# Swapping residues in an antibody Fv against a Nitrosopumilus output domain-containing protein

The target was a Nitrosopumilus output domain-containing protein from unclassified Nitrososphaerota, possibly a single domain of it.

Target sequence: MRDKDNLFGTLVSLAIEQTLIDFNPAVLDKVATRLYEKYQCKIEDCYRHPDYLSDVLKHLFGNSYNSILASIRAKLDEFSYQEPISKFLGDLEK

Starting Fv, with heavy (H:) and light (L:) chains each numbered sequentially: VH: QVQLVESGPALVKPTQTLTLTCSFSGFSLDTSSLGISWIRQPPGKALEWLALIKREDDKHYSSSLKTRLTISKDTSKSQVVLTMTNMDPVDTATYYCARRYTSLLSKSVLFYLWGRGTLVTVSS VL: QPVLTQPPSASGTPGQRVTISCSGSSSNIGSYGVSWYQQVPGTAPKLLIYGNNKRPSGVPDRFSGSKSATSASLAISGLQSEDEADYYCAASDGSSLYVVVFGGGTKLTVL

Predicted starting complex, target first:
Amino acid sequence: MRDKDNLFGTLVSLAIEQTLIDFNPAVLDKVATRLYEKYQCKIEDCYRHPDYLSDVLKHLFGNSYNSILASIRAKLDEFSYQEPISKFLGDLEK
Amino acid sequence: QVQLVESGPALVKPTQTLTLTCSFSGFSLDTSSLGISWIRQPPGKALEWLALIKREDDKHYSSSLKTRLTISKDTSKSQVVLTMTNMDPVDTATYYCARRYTSLLSKSVLFYLWGRGTLVTVSS
Amino acid sequence: QPVLTQPPSASGTPGQRVTISCSGSSSNIGSYGVSWYQQVPGTAPKLLIYGNNKRPSGVPDRFSGSKSATSASLAISGLQSEDEADYYCAASDGSSLYVVVFGGGTKLTVL
């Protein structure tokens, strides 16, 4: 149970990081800093707090927000048959 | 702004221990895929990777130099420290700290932000 | 000797296309993504290319990268005088991503 939850959290964290790196490497530090300043949240915690991530991404990316979400979904697509991953994506996209 | 600044420059004698500090600002070390590396460059020669430190004291070293290197961090001071023992004139180089991303998904590494570098001279 | 082999020098005239090779093995370029760095003399290296062919924001699109098997290539089209610099490839080496090796560097001269 805990080991599976850590796995899904790790997968989500890696997908977020690679999405931001692919967009612009410096943006990863910017997102991580904003999450910490506003929510005391680390990127690895965003699996449990998709609402924090959504808020920070909307603030920083504006019109590009949907493209960032699509990229995160694409990186997690092969794992989306797992309920925790599909739930995370659904909650992130609200 | 994200910044990295190396201490120095330094002049050391052969056999002495070198200690370099990388002061960083504008980011946290709380992301497991990110870290800080040290890389050196002897005058007129190629870059050589030395060490990596990540969150939770995950540390990795160059195979050829690992018996002489120690990397550590103090997150409360926003600093990373490199120690290199038994310095020799061939260790004369510019030493850089760099912000590093290690991607497990794409199996790649990139150094996307570098300090200005600091000259270390080893001379009697 | 550097684990990744680059030609020690390259040259071209303004407007031309130049390629710089980086030869490795299955333990590095064959297994891991390649990054490229530009170093203008007297300055720190700057990231040009990562993940074989991705270009960070602020790097002109005349820089491109590719990889085939155990070799990588940096291409510079529309060569300009400010491209005169040293160029280094890098990749992880061995059984994990953590240890990194650099190429020996290529000094590019713009004639």

Every structure here, and every verdict on whether binding rose, fell or held, was computed rather than measured.

## The heavy-chain loops

The first mutant carried H:L105F in CDR-H3, where H:Leu105 had packed against target Leu14. If this swap was made, the prediction went, the Fv would bind better than the starting design. The pose shifted, and H:Phe105 lay against target Lys75. H:Asp30 gained a salt bridge to target Lys42, though it also came near the like-charged Glu44, and H:Arg55 moved away from Lys42. With so much rearranged, the gain may have owed more to the new pose than to the ring itself. This mutant became the incumbent, the design to beat.

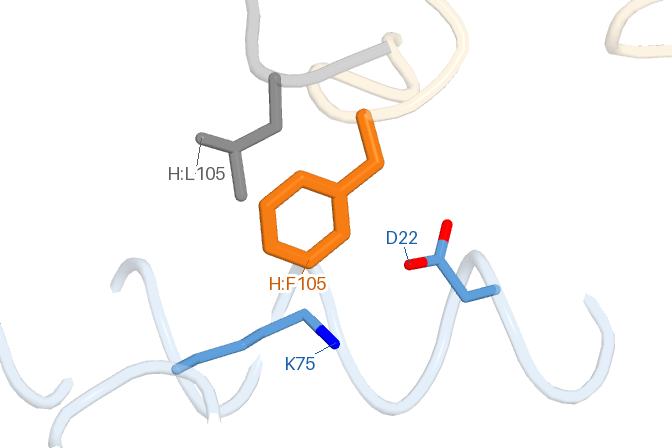
H:L105F near target Asp22 and Lys75, with the old binder laid onto the new pose, the old side chain in gray, the new one in orange and target residues in blue. The close-ups each come from a single predicted structure, whose polar contacts are dashed; some don't hold up in repeat predictions, and the text doesn't count them.

Next came H:S33E in CDR-H1. H:Ser33 had nestled against target Glu17 and hydrogen-bonded to both Glu17 and Gln18. The swap seemed to leave predicted affinity intact. The Fv adopted a different pose, however, with H:Glu33 against target Lys42. A carboxylate would probably be unwelcome beside Glu17, which may explain the move. The incumbent kept its serine.

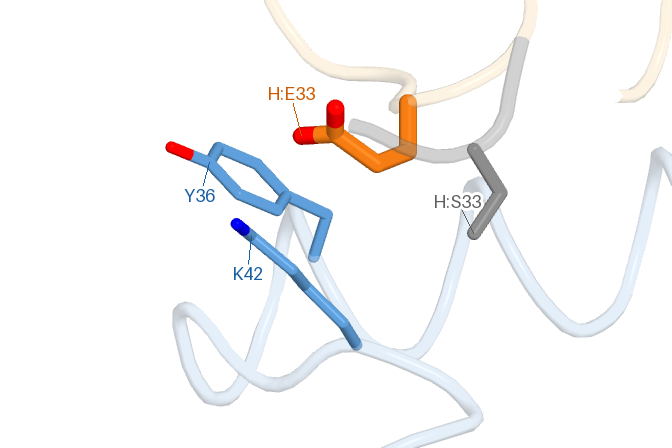
H:S33E with target Tyr36 and Lys42, the old binder laid onto the new pose.

## CDR-L2 and the middle of CDR-H3

L:P56Y replaced a CDR-L2 proline that only grazed target Asn24 and Pro25. As long as this swap was included, the Fv was predicted to fall far short of the incumbent. No reliable pose emerged, so there were no new contacts to interpret. Proline restrains the backbone and takes up little room, and tyrosine may have loosened the loop or crowded the target. The proline stayed.

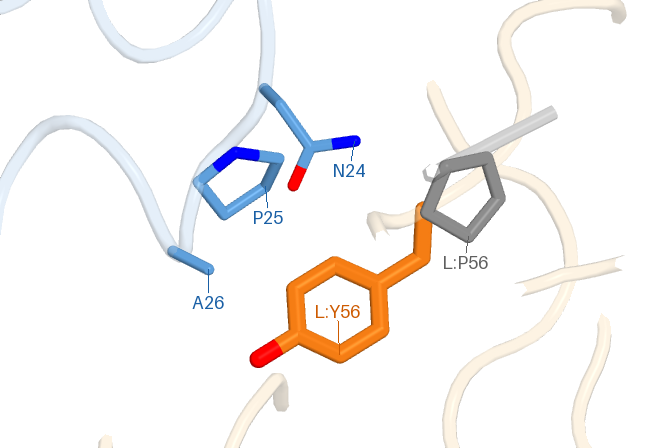
L:P56Y with target Asn24, Pro25 and Ala26.

H:T102D altered a CDR-H3 residue that had made a backbone hydrogen bond to target Gln18. The computed call was that binding went down. H:Asp102 found no lasting partner, and the pose shifted, costing the H:Asp30 salt bridge to target Lys42 and the packing of H:Thr31 on target Glu17. Gln18 lies on a helix with the acidic Glu17 and Asp22, so added negative charge was plausibly a poor match. The swap was dropped.

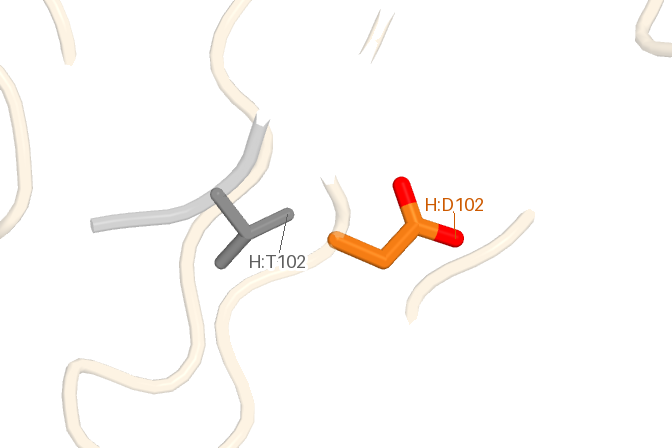
H:T102D, with no target residue close enough to be drawn.

Back in CDR-L2, L:S57E replaced a serine that had just brushed target Asn24. Compared with the incumbent, this mutant produced tighter predicted binding. L:Glu57 formed a backbone hydrogen bond to Asn24 and a salt bridge to target Lys30. Elsewhere, H:Thr31 settled on target Glu44, and H:Asp30 lost its bridge to target Lys42. The likely lesson was that an acid helps where it can reach a positive partner, even on a largely acidic surface. The new incumbent carried both H:L105F and L:S57E.

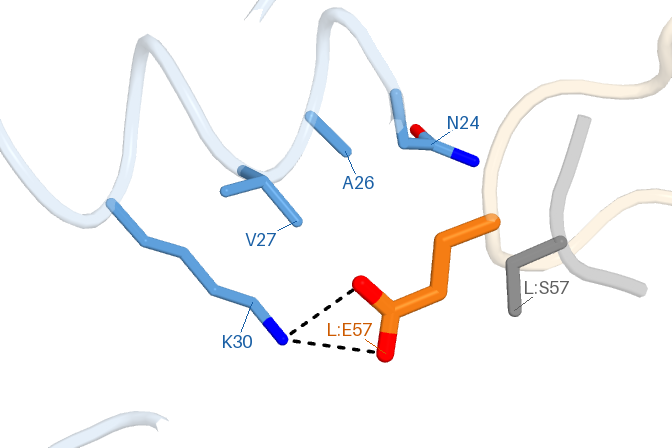
L:S57E with target Asn24, Ala26, Val27 and Lys30.

## Along CDR-H3 and across to CDR-H1

H:Y112F removed the hydroxyl from a CDR-H3 tyrosine that rested on target Pro25 and Ala26. With this swap made, the Fv was expected to bind equally well. H:Phe112 covered the same two residues, which suggested that the ring mattered more than the hydroxyl. The incumbent was unchanged.

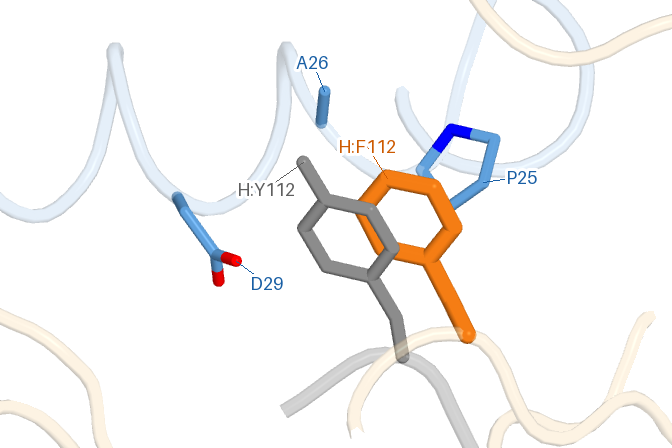
H:Y112F with target Pro25, Ala26 and Asp29.

H:F105Q revisited position 105, where the phenylalanine now made only glancing contact with target Asp22. In the model, the swap appeared to preserve affinity. H:Gln105 packed against Asp22, L:Glu57 picked up target Ala26, and H:Thr31 left target Glu44. Since a polar amide served as well as an aromatic ring, the position probably contributed little in this pose. Phenylalanine was retained.

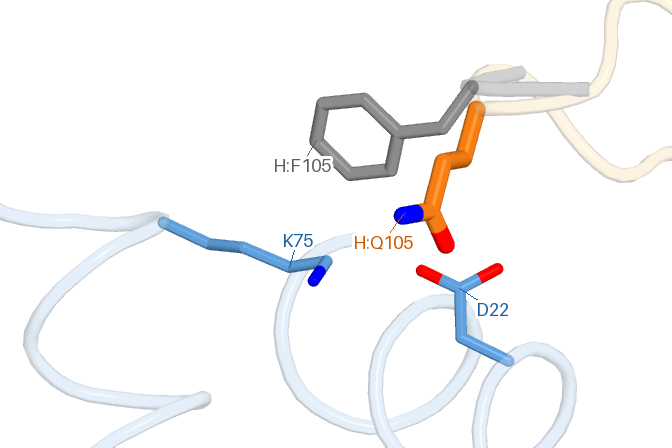
H:F105Q with target Asp22 and Lys75.

In CDR-H1, H:T31K replaced the threonine that lay against target Glu44. With lysine included, the Fv was predicted to underperform the incumbent. H:Lys31 still packed on Glu44 and added a backbone hydrogen bond to target Ser13, but it formed no salt bridge. The framework residue L:Tyr50 also lost its hydrogen bond to the backbone of target Ile21. The lysine may have paid to shed water without earning a charge pair in return, and it was not kept.

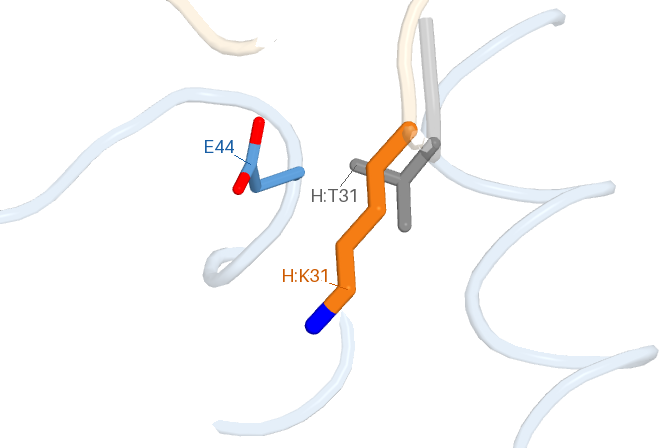
H:T31K with target Glu44.

H:S103H changed a CDR-H3 serine that hydrogen-bonded to target Asp22. Here the call for predicted binding was flat. H:His103 kept that bond and added packing against target Ile21 and Asp22. Both side chains can donate a hydrogen bond, which may have been all the site required. The serine remained.

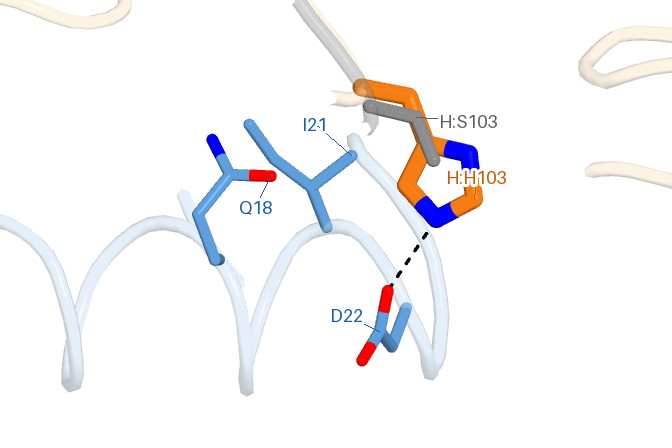
H:S103H with target Gln18, Ile21 and Asp22.

H:Y112G removed the whole side chain that covered target Pro25 and Ala26. Set against the incumbent, it produced far looser predicted binding. The model could no longer place the Fv with confidence. Given that phenylalanine had been tolerated, the likely cause was loss of the ring's packing, perhaps compounded by glycine's flexibility near the base of CDR-H3. The tyrosine was kept.

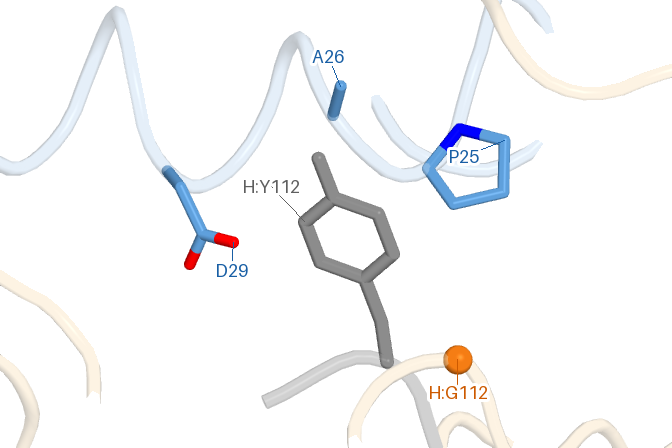
H:Y112G with target Pro25, Ala26 and Asp29.

Nearby, H:L110Y enlarged a CDR-H3 leucine that also packed on target Pro25. If the swap was made, the Fv was expected to bind about as well as before. H:Tyr110 packed on both Pro25 and target Ile21, and it hydrogen-bonded to the Ile21 backbone. L:Tyr50 lost its own bond to that backbone, so one tyrosine may simply have taken over from another. The incumbent stood.

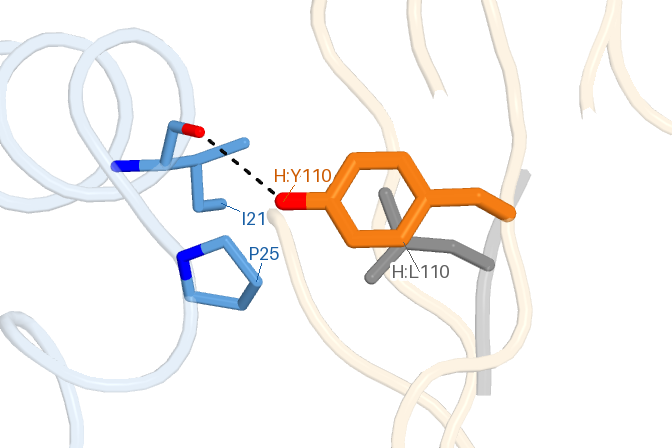
H:L110Y with target Ile21 and Pro25.

H:F105L restored the original leucine in place of the phenylalanine that skimmed target Asp22. The reversion seemed to leave computed affinity where it was. H:Leu105 packed on Asp22 and did not return to target Leu14. The earlier benefit of phenylalanine was therefore not evident with L:Glu57 present, a reminder that a swap's value can depend on its background. The incumbent kept H:Phe105.

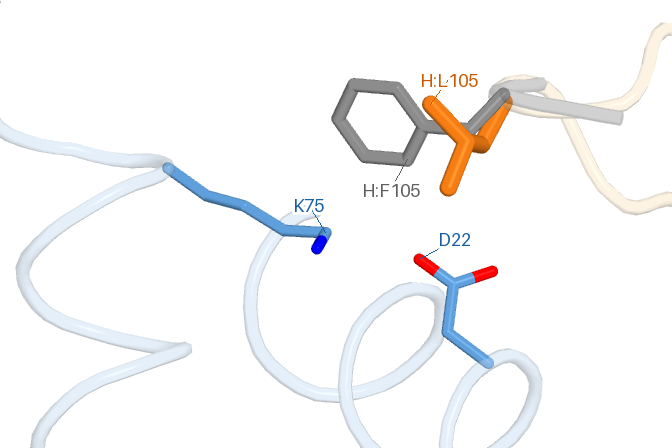
H:F105L with target Asp22 and Lys75.

H:F105G removed that same side chain, lightly touching target Asp22, altogether. Carrying glycine, the Fv was predicted to track the incumbent closely. H:Gly105 made only faint contact with target Gln18. With four very different residues performing alike, position 105 appeared to bear little load in this background. The swap was not adopted.

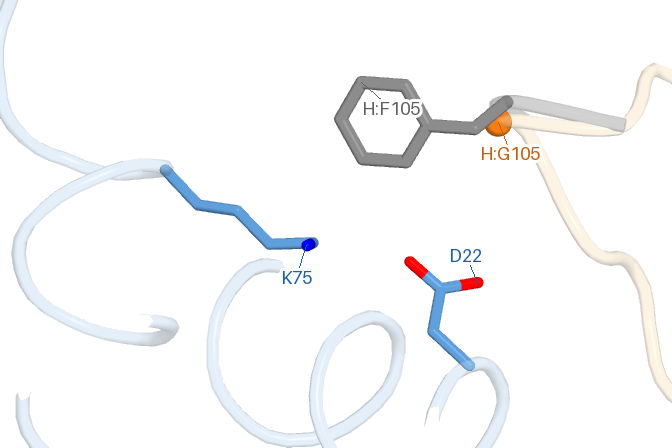
H:F105G with target Asp22 and Lys75.

## CDR-H2 and the neighboring CDR-H1

H:R55K exchanged one positive residue for another in CDR-H2. H:Arg55 had bridged to target Glu44 in the starting design but by now only brushed target Thr10. The computed verdict was that binding stayed level. H:Lys55 had no stable target contact, while H:Asp30 regained its salt bridge to target Lys42 and H:Thr31 left Glu44. Position 55 had probably become too peripheral for this conservative swap to matter, and the arginine stayed.

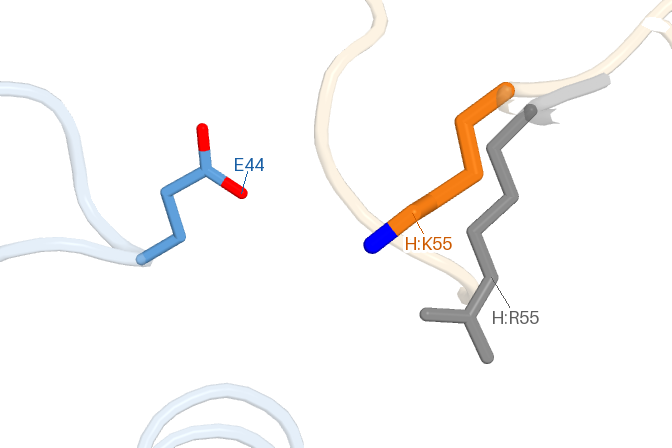
H:R55K with target Glu44, the old binder laid onto the new pose.

H:T31L replaced the CDR-H1 threonine that rested on target Glu44 in the incumbent. By comparison, this mutant gave tighter predicted binding. H:Leu31 packed against target Glu17 and Ile43. An uncharged, branched side chain could plausibly cover the isoleucine and the aliphatic stem of the glutamate better than threonine, without the cost of burying lysine's charge. This mutant became the incumbent.

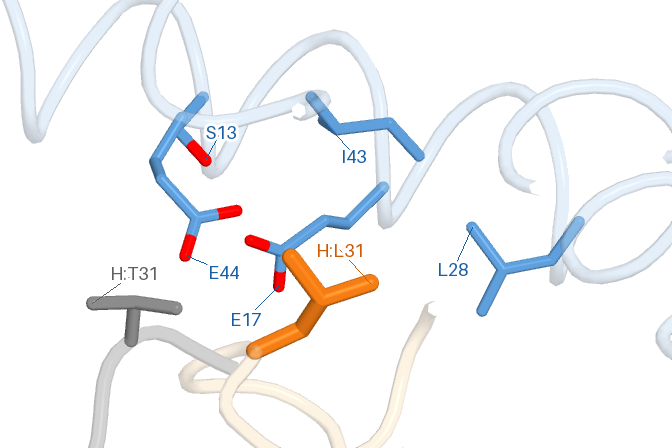
H:T31L with target Ser13, Glu17, Leu28, Ile43 and Glu44, the old binder laid onto the new pose.

## The assembled interface

The best design overall combined H:L105F, L:S57E and H:T31L. It was predicted to bind far better than the starting Fv, and its interface was modelled with confidence.

Final Fv: VH: QVQLVESGPALVKPTQTLTLTCSFSGFSLDLSSLGISWIRQPPGKALEWLALIKREDDKHYSSSLKTRLTISKDTSKSQVVLTMTNMDPVDTATYYCARRYTSLFSKSVLFYLWGRGTLVTVSS VL: QPVLTQPPSASGTPGQRVTISCSGSSSNIGSYGVSWYQQVPGTAPKLLIYGNNKRPEGVPDRFSGSKSATSASLAISGLQSEDEADYYCAASDGSSLYVVVFGGGTKLTVL

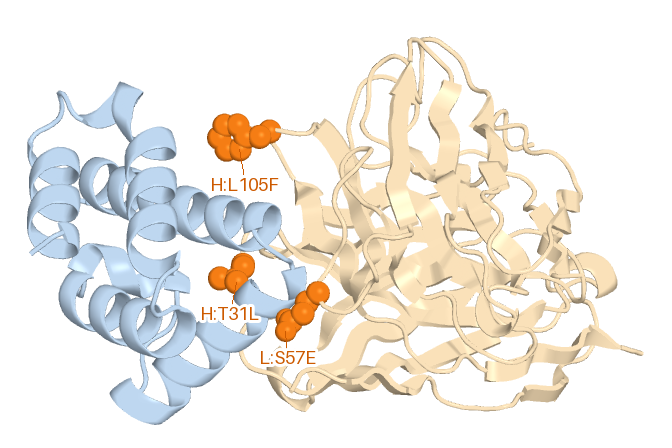
The whole final complex, with the target in pale blue, the binder in pale orange and the side chains that differ from the start as orange spheres.

## What this target wants

The predictions favored nonpolar cover for target Ile21, Pro25, Ala26 and Leu28. Pro25 was a hub, met by H:Tyr101, H:Leu110, H:Tyr112, L:Tyr50 and L:Pro56, while H:Leu34 and H:Tyr101 covered Leu28. Either tyrosine or phenylalanine served at H:112, and either leucine or tyrosine at H:110. Leucine was preferred at H:31, against target Glu17 and Ile43.

Polar contacts surrounded this packing. H:Ser32 and H:Ser33 hydrogen-bonded to target Glu17, the backbone at H:102 and H:104 held target Gln18, and a donor at H:103 met target Asp22. Salt bridges joined H:Arg99 to target Asp29, L:Lys54 to target Asp22 and L:Glu57 to target Lys30. Of those three binder positions only L:57 was varied, so the worth of the other two rested on the modelled structure alone.

The predictions argued against glycine at H:112, tyrosine in place of L:Pro56, aspartate at H:102 and lysine at H:31. Once L:Glu57 was present, H:105 accepted every residue tried, and H:55 took either positive side chain. Overall, the models favored keeping the packing around target Pro25, placing a hydrophobic side chain by target Ile43, and adding charge only where it could form a salt bridge.